The target is a DUF1508 domain-containing protein from Stappiaceae.

Target sequence: MKTTWKRTSPDRDNDGTATTNALPGISARVYLENGGRHWYWFVNGKAAISRGQEDTKDGAKAAVEAEFERIAAER

Starting nanobody sequence: QVQLVESGGSLVQPGGSLRLSCAASGRYLRAYAIGWFRQAPGKEREFVAAILLVTGSKNYADSAKGRFTLSRDNTKNTVYLQMNSLKPDDTAVYYCAASRIGFVELSESDVNYWGQGTQVTVSS

Here is the predicted structure of the unmutated complex.
């Protein structure tokens, strides 16, 4: 499965979005809490699917990628 | 498609310690938060603690902070709850739970899979 990450806003490195061709209509976002230390992550389709928080950007991205793999396996 | 088996529940004296284990099996376990709820007699089942397997991130209910420690062994897909300074109010059936909600204090409705439960009794 290939996950495509890109900045949600081109001038910020603390907000990213992800998609994969394997899961049409599924997208994810990670971002750093304003004024905080936690990275939030969200996976959405037609409605919200899952969410969480991590201490690092890499942790939030890993959670998103694990969730993409789970969704693909359950289809 | 996820199965959870708890063990380690026992009778213990006040002030004692006990370690519960939850052995998880299934595919793509890394995407789940695995943790513990408990249900005392006559009470609703309440969240205790959970860990997201892919990252090791942990969340604790206020009642567990300072006394209970969650850990994991990913080579065995096993999550442990170390309970110290046990009090009679900790008497309950402890349930392992798995959820796709990945790091927030979980509610009962967030849980996708339940274990069978293990009895913990704190009494002199």
């Amino acid at each position: 499965m290939k996950t495509t990450w890109k900045r949600t806003s081109p001038d910020r490195d603390n907000d990213g979005t992800a998609t994969t061709n394997a899961l049409p209509g599924i997208s994810a976002r990670v971002y750093l809490e304003n004024g905080g230390r936690h990275w939030y992550w969200f996976v959405n389709g037609k409605a919200a699917i899952s969410r969480g928080q991590e201490d690092t950007k890499d942790g939030a991205k890993a959670a998103v990628e694990a969730e993409f793999e789970r969704i693909a396996a359950e289809r | 498609q996820v199965q959870l088996v708890e063990s380690g529940g026992s009778l213990v004296q006040p002030g004692g310690s006990l370690r519960l284990s939850c052995a998880a099996s299934g595919r793509y376990l890394r995407a789940y938060a695995i943790g513990w709820f408990r249900q005392a007699p006559g009470k609703e089942r309440e969240f205790v603690a959970a860990i997201l397997l892919v990252t090791g991130s942990k969340n604790y209910a206020d009642s567990a902070k300072g006394r209970f420690t969650l850990s994991r062994d990913n080579t065995k897909n096993t999550v442990y709850l170390q309970m110290n300074s046990l009090k009679p109010d900790d008497t309950a059936v402890y349930y392992c739970a798995a959820s796709r909600i990945g790091f927030v204090e979980l509610s009962e409705s967030d849980v996708n899979y339940w274990g069978q439960g293990t009895q913990v009794t704190v009494s002199s």

Every verdict on binding is a prediction from a modeled interface, so structures and outcomes alike are computed, not measured.

Problem: With the starting nanobody as the baseline, what does V54Q in CDR2 do?

Solution: V54Q makes binding less likely, by the model. The valine rests against target A62, A63 and A66, and the variant cannot be placed reliably. This helical alanine patch probably suits a compact nonpolar side chain better than a longer, polar one.

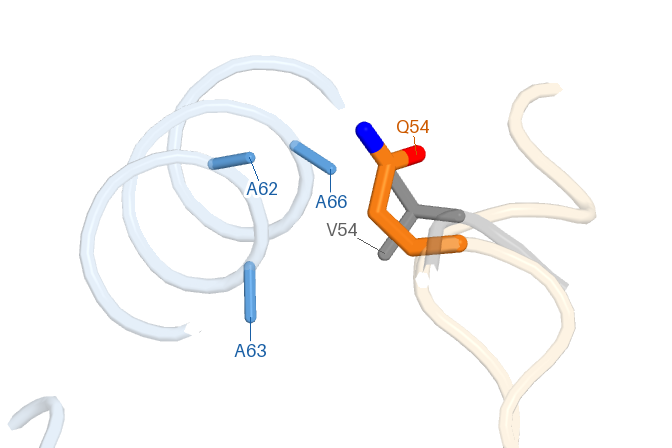
V54Q is shown with the old side chain in gray, the new one in orange and target A62, A63 and A66 in blue. These views use one predicted model apiece and draw its polar contacts as dashes; a bond that most other predictions lack is treated as absent in the text.

Problem: How does S57E in CDR2 fare?

Solution: The model rates this design less likely to bind. Binder S57 hydrogen-bonds to target E54. No dependable structure emerges with glutamate, but repulsion between neighboring negative charges is a plausible cause.

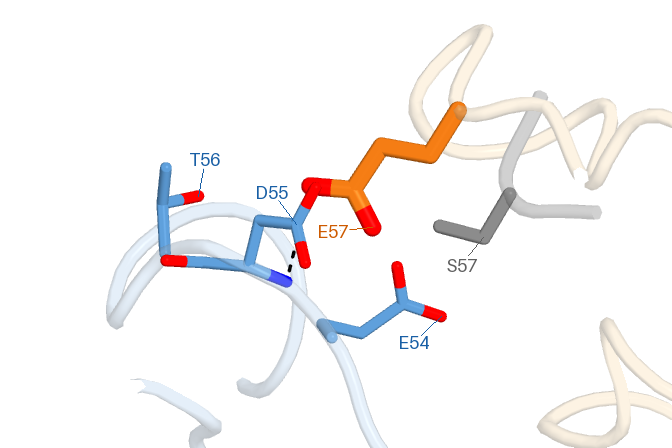
S57E appears with target E54, D55 and T56.

Problem: What follows from F103N in CDR3?

Solution: Predicted binding becomes less likely. Binder F103 only grazes the target strand at R51, G52 and Q53, and the variant's placement is uncertain. Such light contact does not explain the loss.

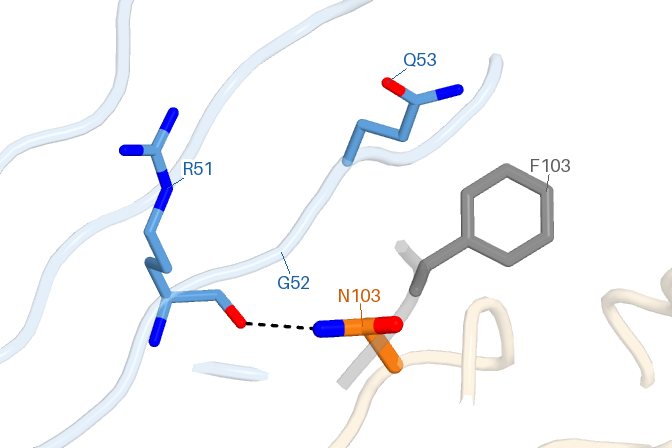
F103N is shown beside target R51, G52 and Q53.

Problem: What is the effect of A31W in CDR1?

Solution: With A31W, the nanobody is less likely to bind, by the model. The alanine sits against target A66 and R70. Tryptophan gives no trustworthy arrangement, perhaps because its rings lack room so close to the helix.

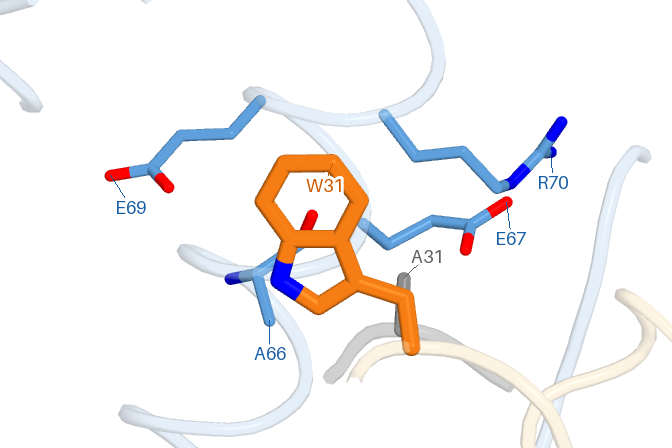
A31W is drawn with target A66, E67, E69 and R70.

Problem: What happens when R30T in CDR1 accompanies F103Y in CDR3?

Solution: The pair lowers the modeled likelihood of binding. Threonine cannot keep binder R30's salt bridge to target E69, while tyrosine adds a hydroxyl to a ring that skims target R51 through Q53. The new geometry is unresolved, and neither substitution can be blamed alone.

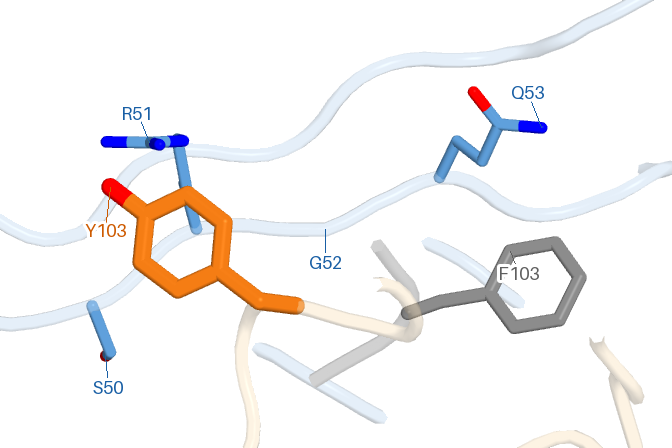
F103Y is overlaid on the earlier design's pose, with target S50 through Q53.

Problem: How do Y28F and A31G behave together in CDR1?

Solution: This design comes out less likely to bind in the model. Binder Y28, which lies against target E69, R70 and A73, loses its hydroxyl, and binder A31 loses the methyl that meets target A66 and R70. The complex is uncertain, and the two effects cannot be separated here.

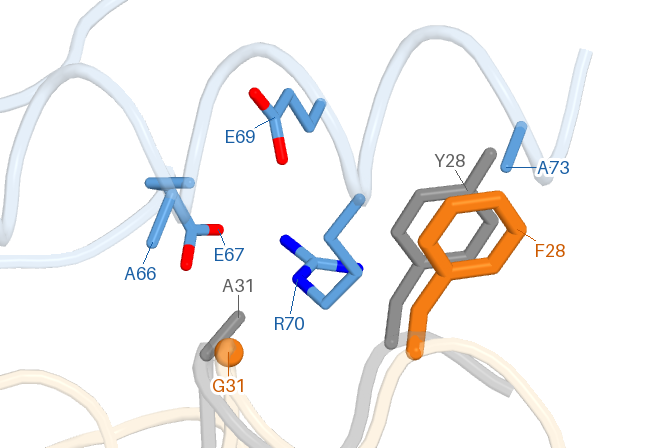
Y28F and A31G appear with target A66, E69, R70 and A73.

Problem: What does a negative charge do in CDR3, through F103E?

Solution: By the model, binding is less likely. The original ring brushes target R51, G52 and Q53. Glutamate could in principle pair with that arginine, but no reliable structure supports the idea, and the cause of the loss stays open.

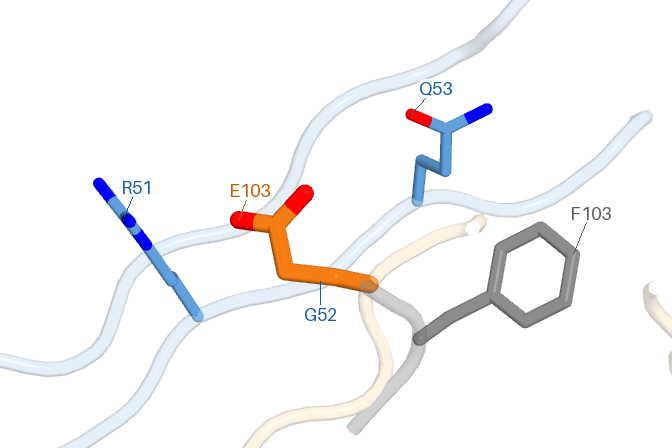
F103E is drawn beside target R51, G52 and Q53.

Problem: How does F103I compare with the baseline?

Solution: The model finds it about equally likely to bind. Isoleucine lightly touches target G52 and Q53, much as phenylalanine does, though it misses R51. In this setting, a hydrophobic replacement seems better tolerated than a polar one. The starting nanobody remains the baseline.

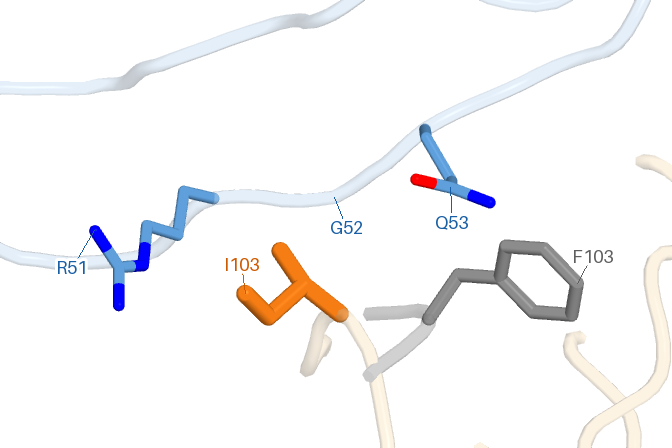
F103I is shown with target R51, G52 and Q53.

Problem: What comes of R100Y in CDR3?

Solution: R100Y is more likely to bind, by the model, and becomes the baseline. Binder R100 presses against target R70, putting two positive charges close together. Tyrosine keeps that packing and also reaches target S50. Relief of repulsion and the added contact probably both help.

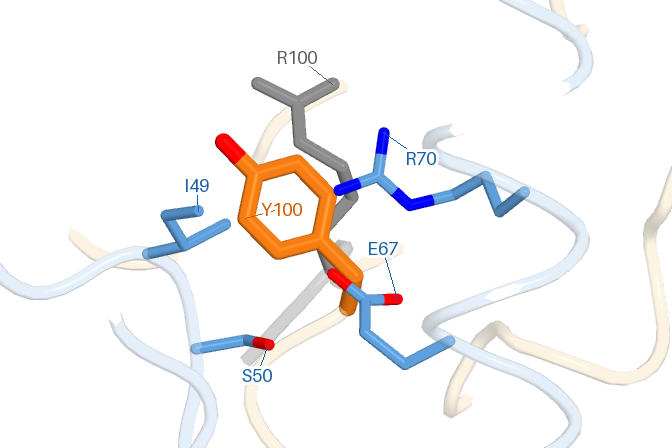
R100Y appears among target I49, S50, E67 and R70.

Problem: What results from L52F in CDR2 combined with F103G in CDR3?

Solution: Binding becomes far more likely in the model, and both substitutions join the baseline. Where leucine scarcely reaches target E54 and A63, the phenylalanine ring settles against target W41 and A63, a good nonpolar match. Binder F103, by now resting on target R51, gives way to a glycine that skims target Q53 and E54, and binder D110 gains a salt bridge to R51. This comparison cannot divide the credit.

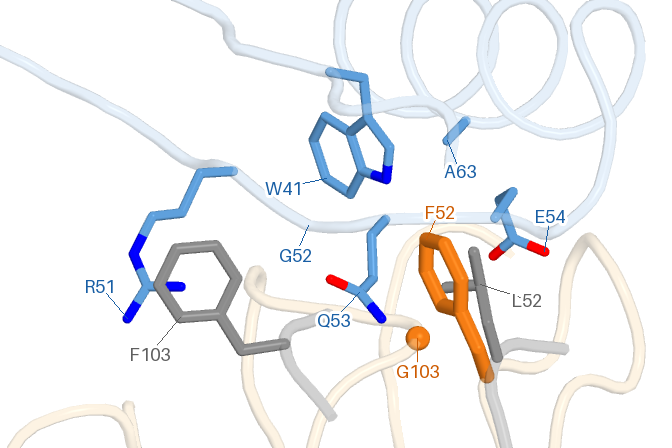
L52F and F103G are shown with target W41, R51, Q53, E54 and A63.

Problem: How does CDR2 respond to T55S with S57I?

Solution: The prediction is a design far less likely to bind. Binder S55 keeps the hydrogen bond to target E54 but loses threonine's packing on E54 and G59. Binder I57 replaces another hydrogen bond to that glutamate with plain packing, which may leave its charge poorly satisfied. Gains elsewhere, including a hydrogen bond from binder Y100 to target R70, do not compensate.

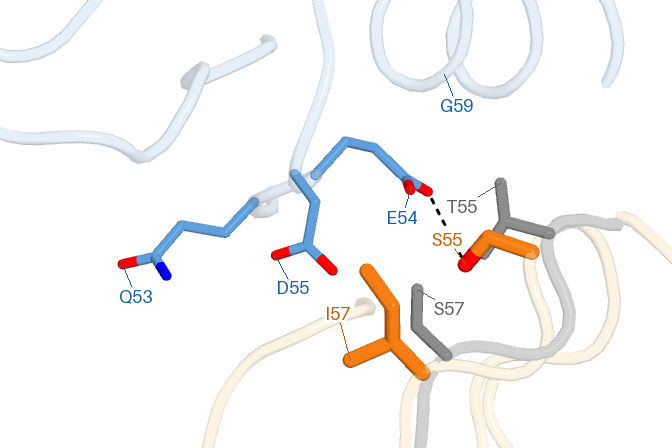
T55S and S57I are drawn with target Q53, E54, D55 and G59.

Problem: What does G103I do in CDR3?

Solution: It leaves the nanobody far less likely to bind, by the model. Glycine's faint contact with target Q53 and E54 gives way to isoleucine lying on target R51, and binder D110 loses its salt bridge to that arginine. Glycine therefore matters in this baseline, perhaps by leaving room around R51 or letting the loop bend.

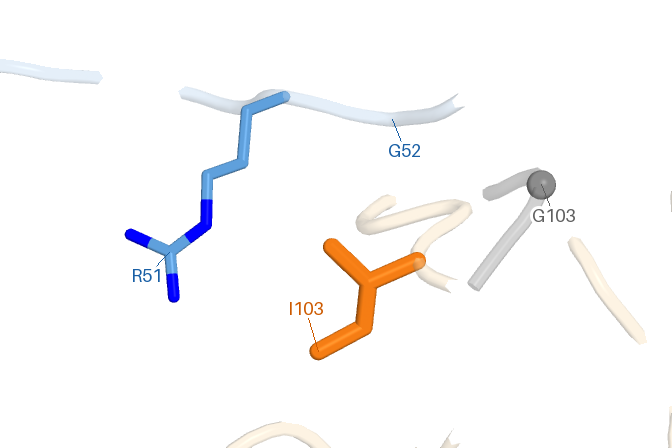
G103I is shown with target R51 and G52, the old binder overlaid on the new pose.

Problem: What is the effect of A31G alone in CDR1?

Solution: The model judges it more likely to bind, so A31G enters the baseline. Alanine's packing on target A66 and R70 fades to a light touch. Meanwhile binder Y28 trades target A73 for A66, binder Y32 gains packing on target E74, and binder Y100 regains target S50. Removing the methyl may let the loops settle differently. The earlier loss alongside Y28F arose in a different background.

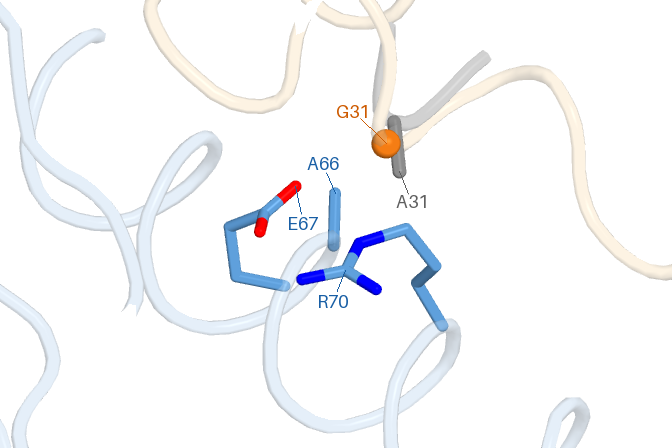
A31G appears beside target A66, E67 and R70.

Problem: How do V54L in CDR2 and Y100I in CDR3 fare together?

Solution: Modeled binding is far less likely. Binder V54 fits against target A62 and A66, and binder Y100 against target S50 and R70, while the variant finds no convincing placement. Leucine may crowd the helix, or isoleucine may lack the ring's reach.

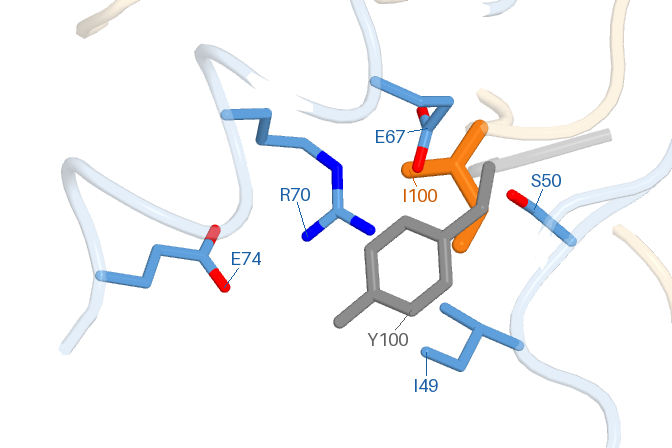
Y100I is drawn with target I49, S50, E67, R70 and E74.

Problem: What happens with G31K in CDR1?

Solution: This design is far less likely to bind, the model predicts. Glycine just brushes target A66, E67 and R70, and the lysine complex is unresolved. As with tryptophan, size is the likely obstacle, despite nearby target glutamates.

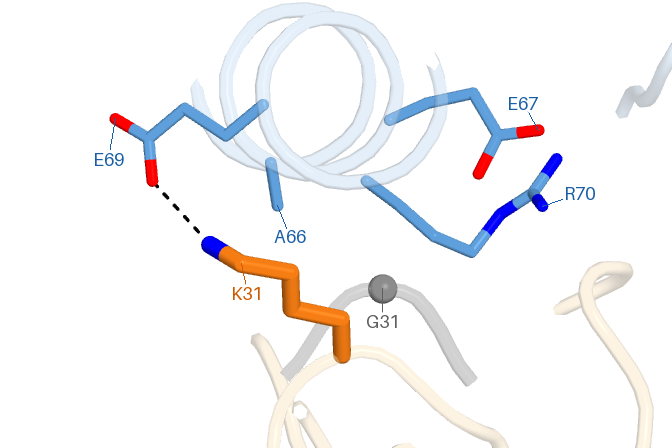
G31K is shown with target A66, E67, E69 and R70.

Problem: What does T55D change in CDR2?

Solution: T55D makes binding far less likely, by the model. Threonine hydrogen-bonds to target E54 and nestles against E54 and G59. The variant has no reliable structure, but aspartate lacks the donor hydroxyl and would probably repel the glutamate.

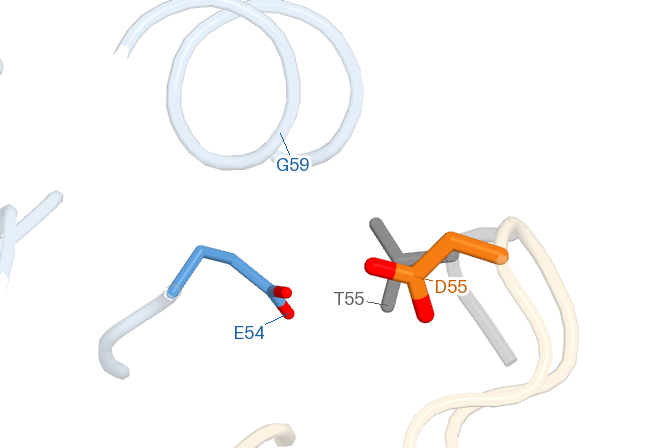
T55D is overlaid on the earlier design's pose, with target E54 and G59.

Problem: How does F52N in CDR2 compare with the baseline?

Solution: The model rates it far less likely to bind. Phenylalanine covers target W41 and A63, and with asparagine the nanobody cannot be positioned with confidence. A small polar amide presumably cannot replace that broad hydrophobic contact.

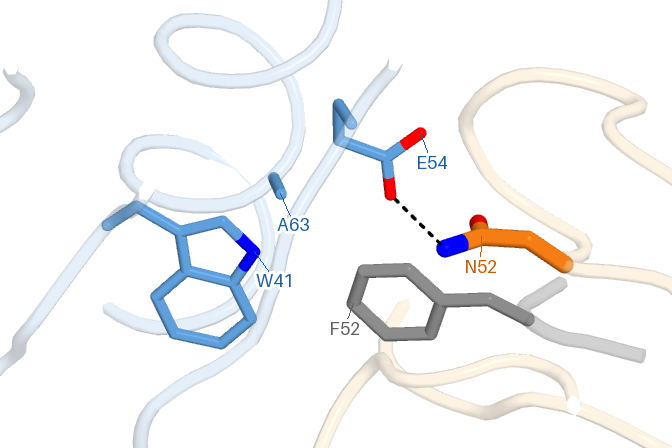
F52N appears with target W41, E54 and A63.

Problem: What does Y28F do on its own in CDR1?

Solution: Predicted binding is about as likely as before, and the baseline keeps Y28. Either ring lies against target A66, E69 and R70, suggesting that the hydroxyl adds little here.

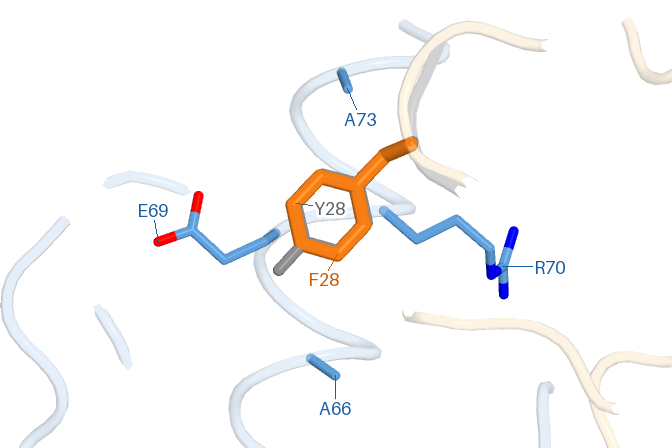
Y28F is drawn beside target A66, E69, R70 and A73.

Problem: What follows from I101H in CDR3?

Solution: The modeled likelihood of binding is essentially unchanged, so I101 stays. Histidine keeps isoleucine's contact with target R51, hydrogen-bonds to its backbone and reaches target S50. Binder V104 gains target G52, but binder Y100 loses S50, so the changes may cancel.

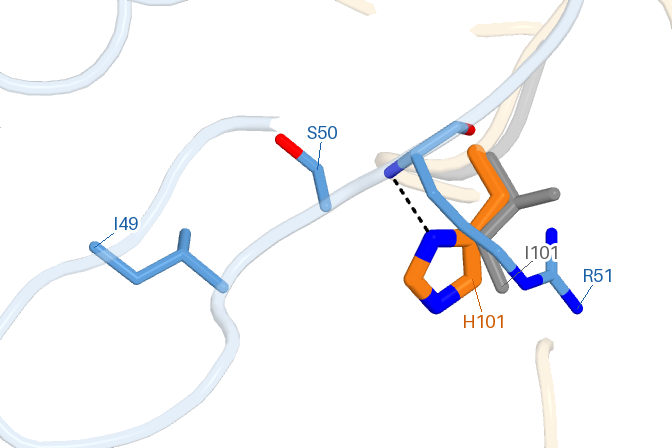
I101H is shown with target I49, S50 and R51.

The best design overall carries A31G, L52F, R100Y and F103G. By the model, it is far more likely to bind than the starting nanobody, and its interface is predicted with confidence.

Final sequence: QVQLVESGGSLVQPGGSLRLSCAASGRYLRGYAIGWFRQAPGKEREFVAAIFLVTGSKNYADSAKGRFTLSRDNTKNTVYLQMNSLKPDDTAVYYCAASYIGGVELSESDVNYWGQGTQVTVSS

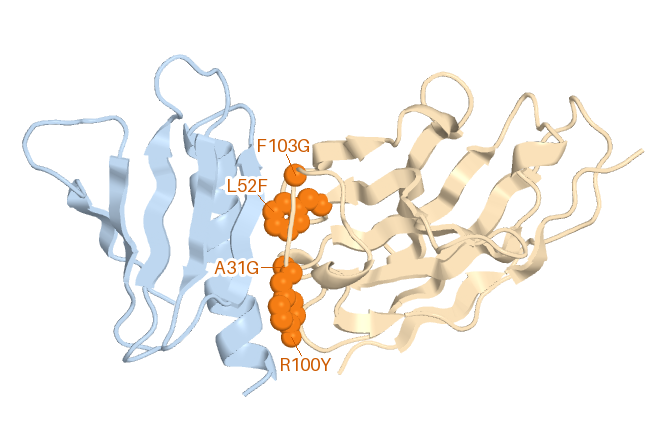
The final complex shows the target in pale blue, the binder in pale orange and the substituted side chains as orange spheres.

Along the target's helix, the predictions favor an aromatic ring at binder position 28, glycine at 31 and a compact valine at 54 against the alanine patch. They prefer an uncharged tyrosine at binder 100 beside target R70, and phenylalanine at binder 52 against target W41 and A63. Binder Y32, never varied, adds a hydrogen bond to target E74.

Along the target's strand, they favor small hydroxyl-bearing residues, binder T55 and S57, as partners for target E54. Binder G102 pairs backbone to backbone with target R51 and Q53, position 101 accepts isoleucine or histidine, and glycine is preferred at 103 once F52 and Y100 are present. The predictions argue against bulk at binder 31, polar amides at 52 or 54, acidic side chains near target E54, and a positive charge facing target R70.